# Redesigning an antibody against a valyl-tRNA synthetase arm domain protein

Our target was a bacterial valyl-tRNA synthetase tRNA-binding arm domain-containing protein.

Target sequence: MKPEIKIANVDGKKALVVNGRSLLNKQQVTDQIAALNERMTKQLPAAKAKLNAKDLLAQAEANIDRQIAQAAEVKTELEAVVSQLD

Starting antibody Fv, each chain numbered sequentially: VH: EVQLVESGGGLVKPGGSLKLSCAASGFPFSSYDMSWVRQTPEKRLELVAHIDPNGILTYYPDTVKGRFTISRDNAKNTLYLQMSSLKSEDTAMYYCTRDDPLWLIFDYWGQGTTLTVSS VL: DIVMTQSHKFMSTSVGDRVSITCKASQDVDDYLAWYQQRPGQSPKLLIYSTDFIDTGVPDRFTGSGSGTDFTFTISSVQAEDLAVYYCQQSYTLPYTFGGGTKLEIK

In silico complex, binder last:
């Protein structure tokens, strides 16, 4: 699942439309970038470290790694557009 | 720690009005979509209102459109649901949810507040 | 509106069993599907999003699979604390809609 993002003009200001259902200004996108970074660097690695090694399946680790990769891709897309917003 | 605390539920007569509140803490409230989701006595879950971080984009299903109004006060970290023209089928537990705009999920839920609409 | 159908309202199982709960969408919802757990007396809790992404802090015995219209939620080895109602939810289009729920009972 990959979020759809578009820049729109709202009341003379550029904002980001996310998935056609959410409207974010520059500060709000900056906050989403920070939340993704926290998820990538702290929350998901901590979850990976807590996996039960006795019964751990490669699928469970791969699932978390896919989540990290998706968060990184979305963070990069948001970072590429954040300077264009008001 | 993300916290969502609903209040304002109660007993009202059909045709009545009631306003729910949800106090949010532990996250940048003004940067998240929020929703009201209700659970009927039959345990069915229904989205009843959705609002974007700026209060510009709102959504209501047809069952409540024109009767319910979602709003937010970002300075007070508070979400509201104004309900009017209440019907017996509006009887439910009402949950405040934080919505993730990227993954389109209800990632945190409050404990709920109960609305009973009865004669 | 997209109708989400969970064909089994109740399922009975024992600790240690593998159990699968199904969810069918009336239209293609791609991978825009989440699973929630509601234990008795508690609020719903997100378990799985985007069909098969296990949320942080969720035990790895919970998995999701499927695509399009047919989705499955699986508990690989049921524990006593898994007594709950499980809901699927689509987010492909507004309004977001939920399945009717499947109550998992532990013998």
């Amino acid at each position: 699942m990959k979020p759809e993002i578009k820049i729109a003009n709202v009341d003379g200001k550029k904002a980001l439309v996310v998935n056609g259902r959410s409207l974010l200004n520059k500060q709000q996108v900056t906050d989403q970038i920070a939340a993704l970074n926290e998820r990538m660097t702290k929350q998901l690695p901590a979850a990976k470290a807590k996996l039960n090694a006795k019964d751990l399946l490669a699928q469970a680790e791969a699932n978390i790694d896919r989540q990290i990769a998706q968060a990184a891709e979305v963070k990069t897309e948001l970072e590429a557009v954040v300077s264009q917003l008001d | 720690e993300v916290q969502l605390v609903e209040s304002g539920g109660g007993l009202v007569k059909p045709g009545g009005s009631l306003k729910l509140s949800c106090a949010a803490s532990g996250f940048p409230f003004s940067s998240y979509d929020m929703s009201w989701v209700r659970q009927t006595p039959e345990k069915r879950l229904e989205l009843v209102a959705h609002i974007d971080p700026n209060g510009i984009l709102t959504y209501y299903p047809d069952t409540v459109k024109g009767r319910f109004t979602i709003s937010r006060d970002n300075a007070k970290n508070t979400l509201y649901l104004q309900m009017s023209s209440l019907k017996s089928e509006d009887t439910a537990m009402y949950y405040c949810t934080r919505d993730d705009p990227l993954w389109l999920i209800f990632d945190y839920w409050g404990q709920g507040t109960t609305l009973t609409v009865s004669s | 509106d997209i109708v989400m159908t969970q064909s089994h309202k109740f399922m009975s199982t024992s600790v240690g069993d593998r159990v699968s709960i199904t969810c069918k969408a009336s239209q293609d919802v791609d991978d825009y599907l989440a699973w929630y757990q509601q234990r008795p007396g508690q609020s719903p809790k997100l378990l799985i999003y985007s069909t098969d992404f296990i949320d942080t802090g969720v035990p790895d015995r919970f998995t999701g699979s499927g695509s399009g219209t047919d989705f499955t939620f699986t508990i690989s080895s049921v524990q006593a604390e898994d007594l709950a109602v499980y809901y699927c939810q689509q987010s492909y289009t507004l309004p977001y809609t939920f399945g009717g729920g499947t109550k998992l009972e532990i013998k």

Every structure and outcome here came from computational prediction, not from an assay.

## Round 1: light-chain Phe53→Ile + Tyr92→Trp

We began in the light chain, where Phe53 lay against the target's Arg66, Gln67 and Gln70, and Tyr92's backbone hydrogen-bonded to target Arg21. For this variant, we expected weaker binding than the starting design's. It could not be placed reliably on the target, and we could blame neither substitution individually.

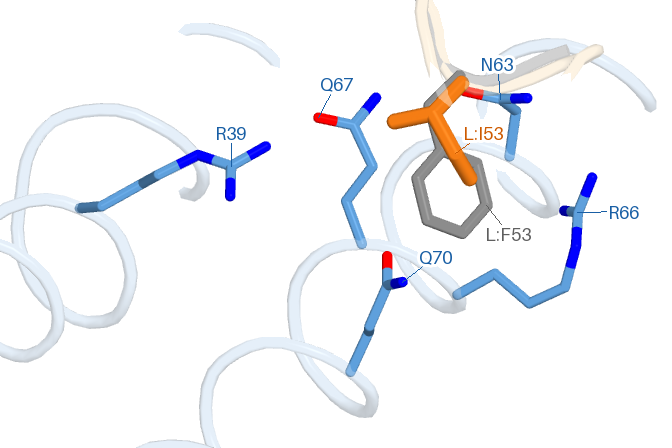
Light-chain Phe53→Ile near target Arg66, Gln67 and Gln70, with the old side chain gray, the new one orange and target residues blue. Dashes in these pictures mark polar contacts in a single prediction; the text follows the consensus of the predictions, so the two can differ.

## Round 2: light-chain Tyr32→Ile

Tyr32, in CDR-L1, rested against the target's Met1. With isoleucine introduced, predicted affinity rose, and we kept the substitution. Ile32 still touched Met1, while heavy-chain Trp103 traded target Pro3 and Val74 for Met1 and Leu36. Perhaps the smaller, nonpolar side chain let its neighbors settle around the methionine.

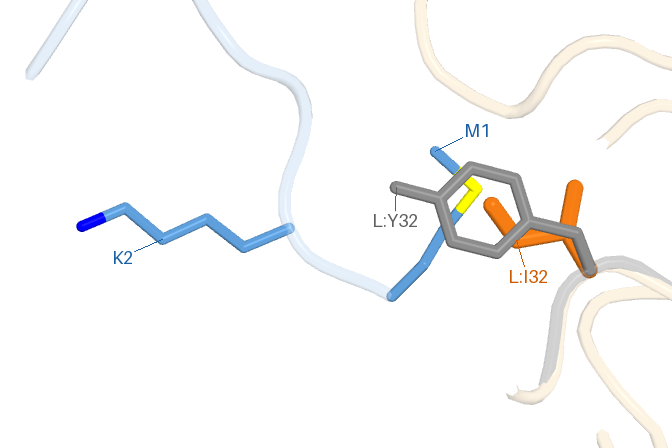
Light-chain Tyr32→Ile beside target Met1 and Lys2.

## Round 3: light-chain Phe53→Leu

Phe53, in CDR-L2, spanned the target's helical Arg66, Gln67 and Gln70. Basically, leucine moved predicted binding nowhere, so phenylalanine stayed. Leu53 reached only Gln67, suggesting that the ring's full reach was not essential here.

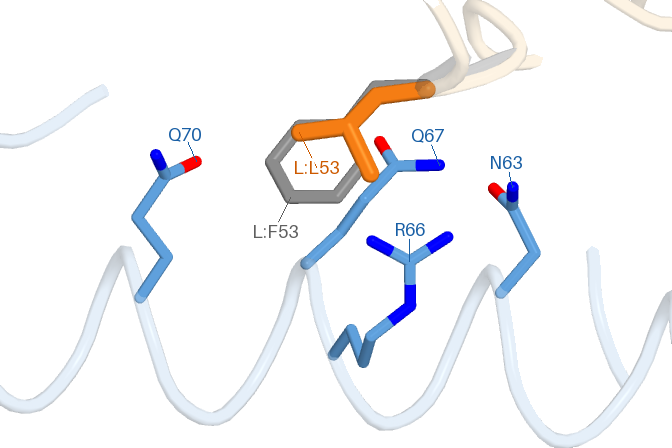
Light-chain Phe53→Leu near target Arg66, Gln67 and Gln70.

## Round 4: heavy-chain Leu102→Phe

Leu102, in CDR-H3, sat among the target's Pro3, Leu36 and Val74, its backbone hydrogen-bonded to Asn19. With phenylalanine, predicted affinity improved, giving a new best design so far. The ring gave up Leu36 but added target Val18, Gln32 and Leu78, and neighboring heavy-chain Trp103 gained a hydrogen bond to target Gln70. The larger side chain probably filled this hydrophobic pocket more completely.

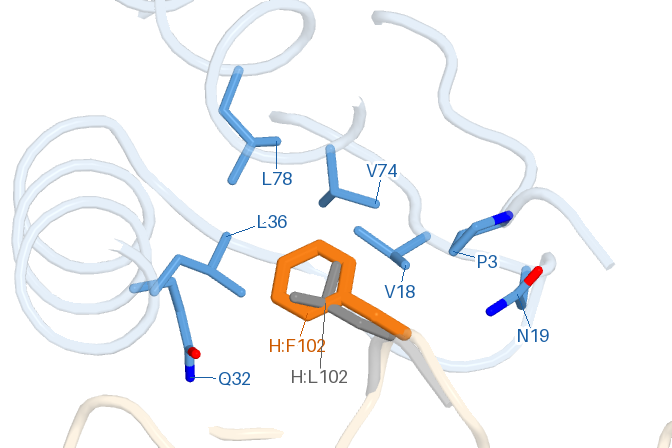
Heavy-chain Leu102→Phe among target Pro3, Val18, Leu36, Val74 and Leu78.

## Round 5: light-chain Asp30→Ser + Thr56→Ala

Asp30 only grazed the target's Met1, while Thr56, in CDR-L2, leaned on target Gln43 and Leu44. We expected this variant to bind more strongly than the best design so far, and both substitutions went forward. Ser30 made no consistent contact, and Ala56 just brushed target Gln43, Leu44 and Ala47. The contacts did not explain the gain.

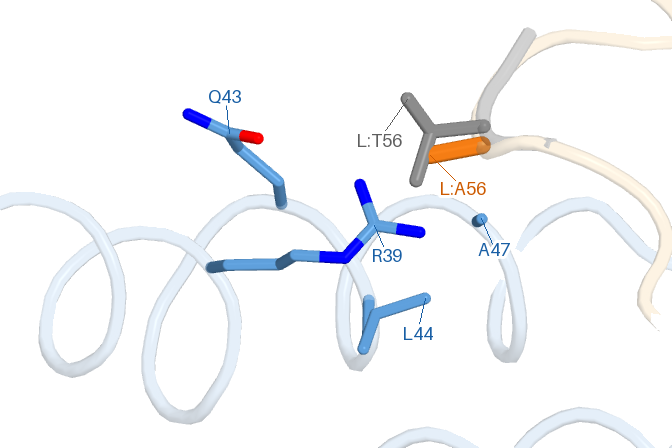
Light-chain Thr56→Ala near target Gln43, Leu44 and Ala47.

## Round 6: heavy-chain Asn54→Ile + Ile56→Leu

In CDR-H2, Asn54 hydrogen-bonded to the target's Gln28 and Leu23 backbone, and Ile56 touched Leu23. With both replaced, predicted affinity fell sharply, and we dropped the pair. No dependable pose emerged. Isoleucine's side chain cannot make asparagine's hydrogen bonds, a plausible cause, although Leu56 may have contributed.

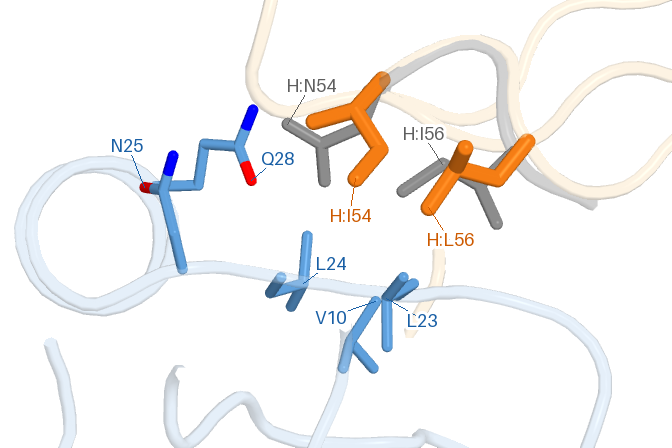
Heavy-chain Asn54→Ile + Ile56→Leu, overlaid on the earlier design's pose near target Leu23 and Gln28.

## Round 7: light-chain Tyr49→Arg + Tyr92→Glu

Tyr49, a framework residue, hydrogen-bonded to the target's Arg39 and Gln67, while Tyr92's backbone held target Arg21. Together, the substitutions pushed predicted binding downward and were set aside. Glu92 kept the backbone bond, but Arg49 bonded to target Gln70 instead of tyrosine's partners. A positive charge near Arg39 may have been unwelcome, though it was not tested alone.

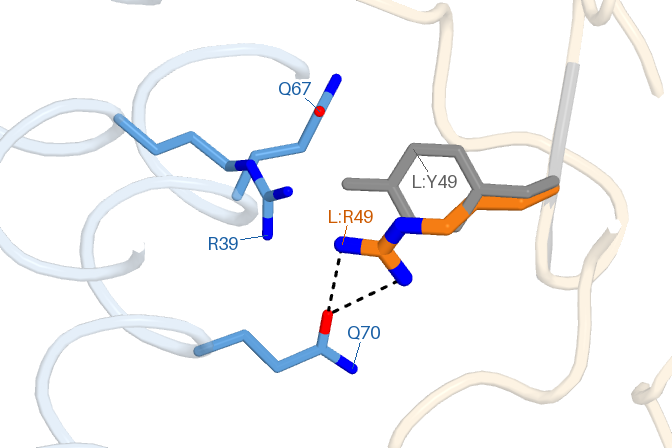
Light-chain Tyr49→Arg near target Arg39, Gln67 and Gln70.

## Round 8: light-chain Phe53→Thr

We returned to Phe53, lying across the target's Arg66, Gln67 and Gln70. With threonine, predicted affinity worsened greatly, so the ring stayed. Thr53 touched only Gln67, as leucine had, but now hydrogen bonds vanished between heavy-chain Trp103 and target Gln70, and between light-chain Asp52 and target Asn63. A short, polar, beta-branched residue apparently supported its neighbors poorly.

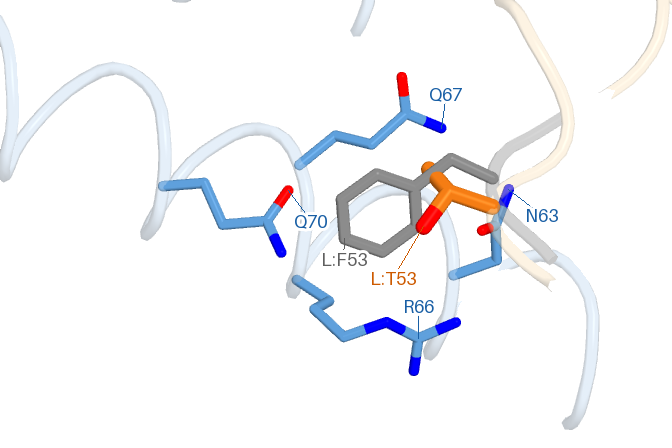
Light-chain Phe53→Thr near target Asn63, Arg66, Gln67 and Gln70.

## Round 9: heavy-chain Pro101→Val

Pro101, in CDR-H3, made a backbone hydrogen bond to the target's Asn19. For the valine variant, we expected binding on par with the best design so far, and we retained proline. Val101 preserved the bond and added contact with target Val18 and Ser22, while heavy-chain Asp33 stopped nestling against Ser22. Gain and loss may have canceled.

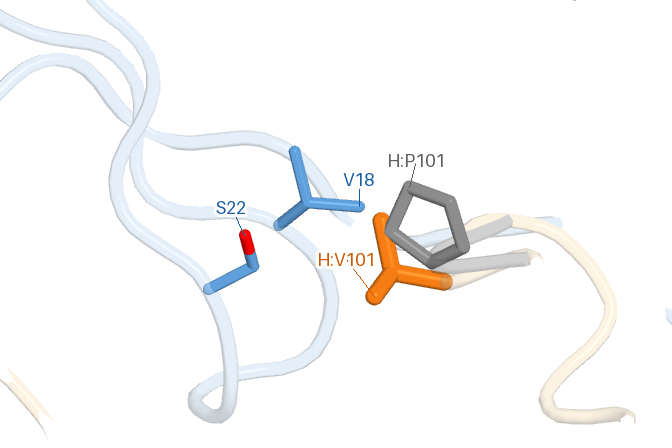
Heavy-chain Pro101→Val beside target Val18 and Ser22.

## Round 10: heavy-chain Ser30→Val + light-chain Tyr49→Val

Ser30's backbone hydrogen-bonded to the target's Gln28, and Tyr49 bridged target Arg39 and Gln67. With both valines introduced, predicted affinity fell steeply, and neither was kept. We had no trustworthy pose to inspect. Losing tyrosine's hydrogen bonds would fit round 7 too, but both rounds included a second substitution.

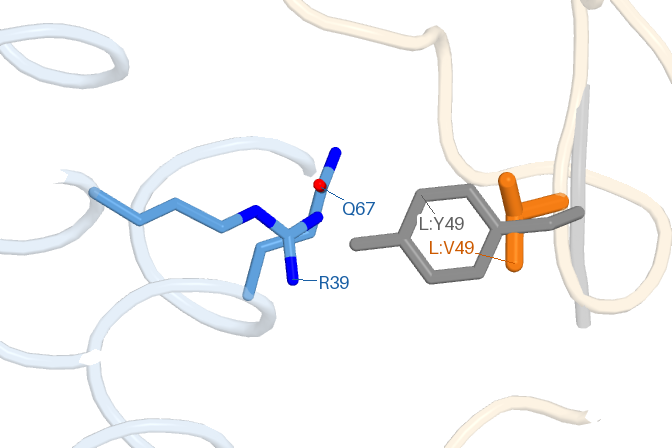
Light-chain Tyr49→Val near target Arg39 and Gln67.

## Round 11: heavy-chain Leu57→Thr

Leu57, in CDR-H2, lay along the target strand at Arg21, Ser22 and Leu23. Threonine left predicted binding essentially where it was, and leucine stayed. Thr57 merely skimmed Arg21, while light-chain Ser50 gained a hydrogen bond to target Met1's backbone. Leucine's packing was probably either modest in value or compensated.

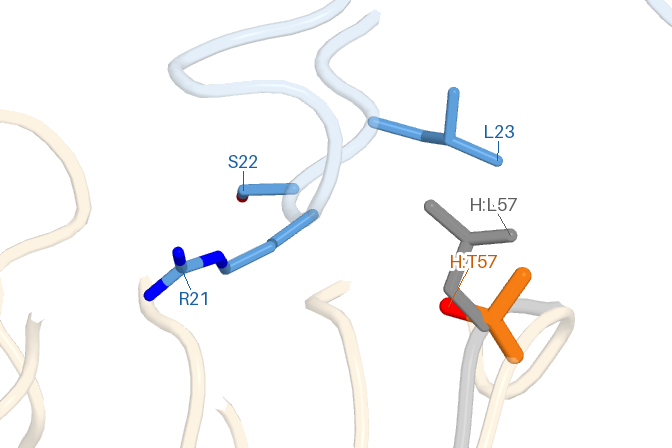
Heavy-chain Leu57→Thr beside target Arg21, Ser22 and Leu23.

## Round 12: light-chain Asp52→Glu + Ser91→Glu

Asp52 formed a salt bridge with the target's Arg66 and a backbone hydrogen bond to Asn63; Ser91's backbone bonded to target Arg21. With the glutamates, predicted affinity worsened markedly, and we discarded them. Those bonds all survived, yet light-chain Leu94 lost target Arg21, and heavy-chain Leu57 lost target Ser22 and Leu23. The longer side chains may have disturbed the fit along that strand, though we could not say which was responsible.

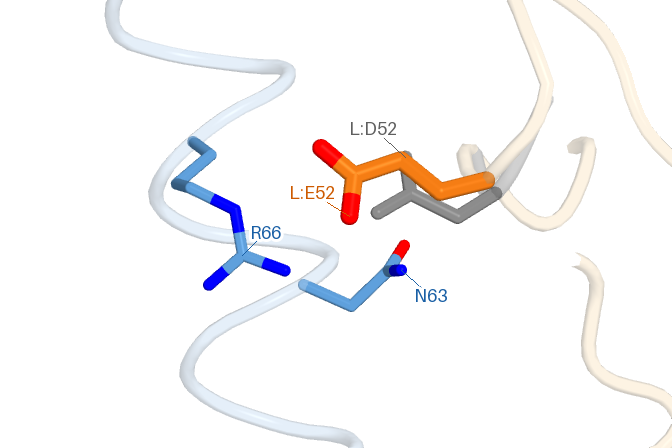
Light-chain Asp52→Glu near target Asn63 and Arg66.

## Round 13: heavy-chain Tyr32→Trp + Ile56→Ser

Tyr32, in CDR-H1, touched the target's Gln32, and Ile56 touched target Leu23. We expected this variant to bind more strongly than the best design so far, which it replaced. Trp32 stayed against Gln32, while Ser56 scarcely reached Leu23. Heavy-chain Asp52 now met target Ser22 and took over the Leu23 backbone hydrogen bond from heavy-chain Asn54. Either the broader ring or a resettled CDR-H2 could have helped.

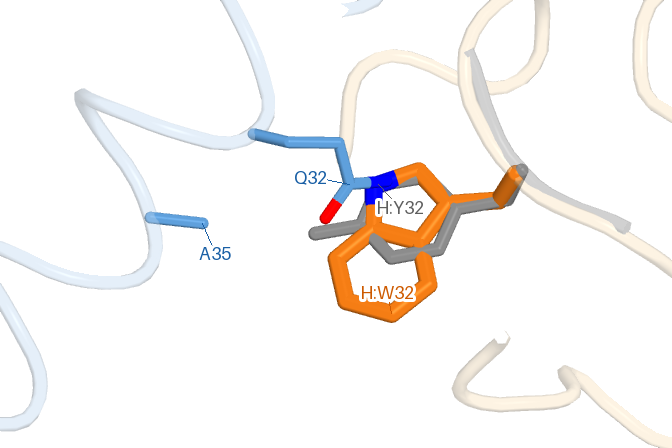
Heavy-chain Tyr32→Trp near target Gln32 and Ala35.

## Round 14: light-chain Phe53→Ile

Phe53 still covered the target's Arg66, Gln67 and Gln70. With isoleucine introduced alone, predicted affinity fell a long way, and phenylalanine remained. Ile53 retained Arg66 and Gln67 but, as with threonine, heavy-chain Trp103 lost its bond to Gln70 and light-chain Tyr49 its packing against Gln67. Since leucine had been tolerated, albeit in an earlier design, branching close to the backbone looked like the problem.

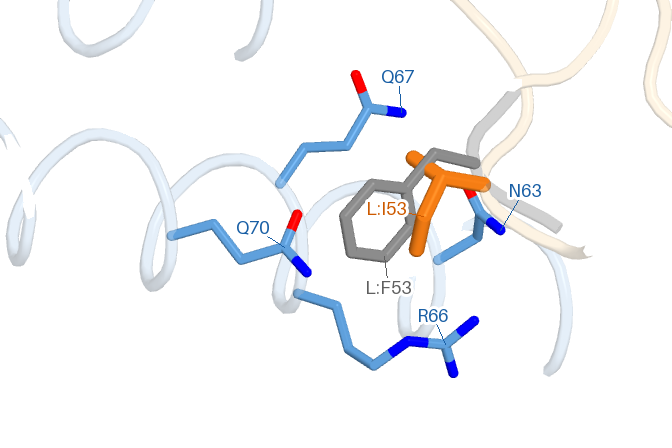
Light-chain Phe53→Ile near target Arg66, Gln67 and Gln70.

## Round 15: heavy-chain Pro28→Ser + Phe102→Tyr

Pro28 rested on the target's Asp31, and Phe102 filled the pocket lined by target Pro3, Ile5, Val18, Val74 and Leu78. This pair pushed predicted binding far downward and was not kept. Ser28 hydrogen-bonded to Asp31, while Tyr102 lost Ile5, and heavy-chain Trp103 and Leu104 lost target Met1. Burying a hydroxyl among nonpolar residues may have been costly, but so might losing proline's rigidity.

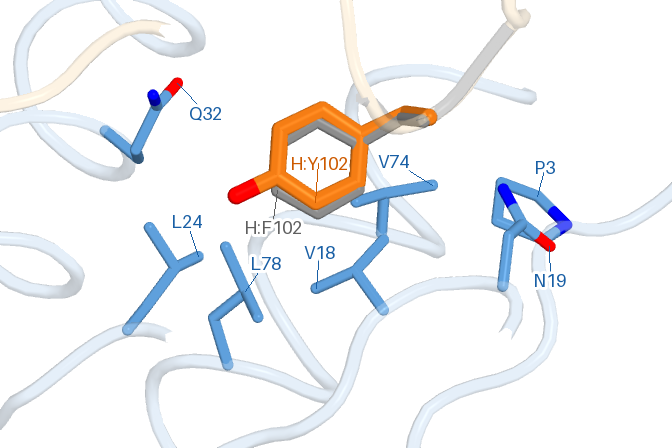
Heavy-chain Phe102→Tyr among target Pro3, Val18, Val74 and Leu78.

## Round 16: light-chain Phe53→Tyr

Here a hydroxyl was added to the ring lying on the target's Arg66, Gln67 and Gln70. Predicted affinity worsened, so we stayed with phenylalanine. Tyr53 lost Arg66 and found no hydrogen-bond partner on the target. The hydroxyl probably shifted the ring without offering anything in return.

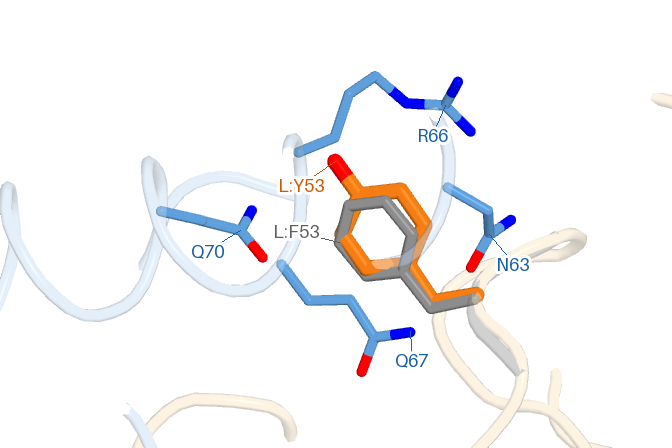
Light-chain Phe53→Tyr near target Arg66, Gln67 and Gln70.

## Round 17: heavy-chain Leu104→Ser

Leu104, in CDR-H3, nestled against the target's Met1, Asn19 and Arg21. For the serine variant, we expected weaker binding than the best design so far, and leucine stayed. Ser104 hydrogen-bonded to Arg21, which apparently could not repay the lost packing.

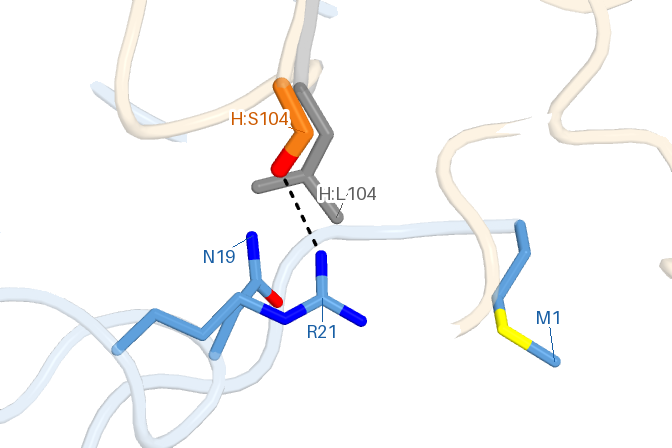
Heavy-chain Leu104→Ser near target Met1, Asn19 and Arg21.

## What this target wants from a binder

The overall best came from round 13, with predicted binding far stronger than at the start and a confidently modeled interface. It carried heavy-chain Tyr32→Trp + Ile56→Ser + Leu102→Phe and light-chain Asp30→Ser + Tyr32→Ile + Thr56→Ala.

Final sequence: VH: EVQLVESGGGLVKPGGSLKLSCAASGFPFSSWDMSWVRQTPEKRLELVAHIDPNGSLTYYPDTVKGRFTISRDNAKNTLYLQMSSLKSEDTAMYYCTRDDPFWLIFDYWGQGTTLTVSS VL: DIVMTQSHKFMSTSVGDRVSITCKASQDVSDILAWYQQRPGQSPKLLIYSTDFIDAGVPDRFTGSGSGTDFTFTISSVQAEDLAVYYCQQSYTLPYTFGGGTKLEIK

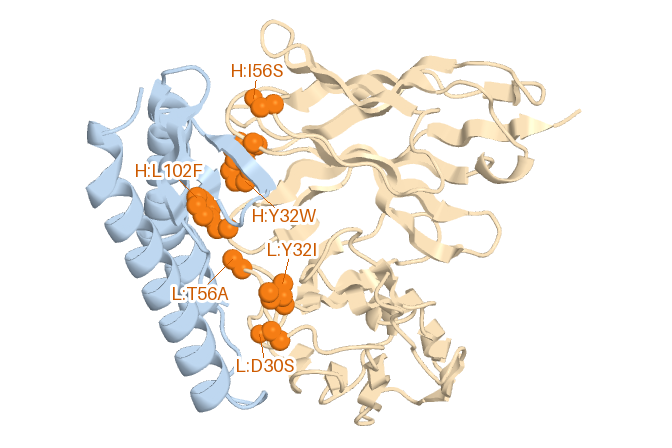
The final complex, with the target pale blue, the binder pale orange and side chains that differ from the start as orange spheres.

The predictions favored a hydrophobic CDR-H3: heavy-chain Phe102 in the pocket around target Val18, Val74 and Leu78, Trp103 beside Gln70, and Leu104 against Met1. In the light chain, they favored isoleucine at 32, also against Met1, and phenylalanine at 53 along the target helix, with leucine tolerated there.

Around this core, the favored designs kept polar anchors, none tested alone: heavy-chain Asn54 to target Gln28, light-chain Tyr49 to Arg39 and Gln67, and light-chain Asp52 to Arg66. Heavy-chain Trp32 with Ser56, and light-chain Ser30 with Ala56, helped as pairs, while heavy-chain 57 and 101 each tolerated an alternative.

The predictions argued against beta-branched residues or tyrosine at light-chain 53 and serine at heavy-chain 104. Less directly, they cautioned against a hydroxyl at heavy-chain 102, glutamates at light-chain 52 and 91 together, and replacing the polar anchors.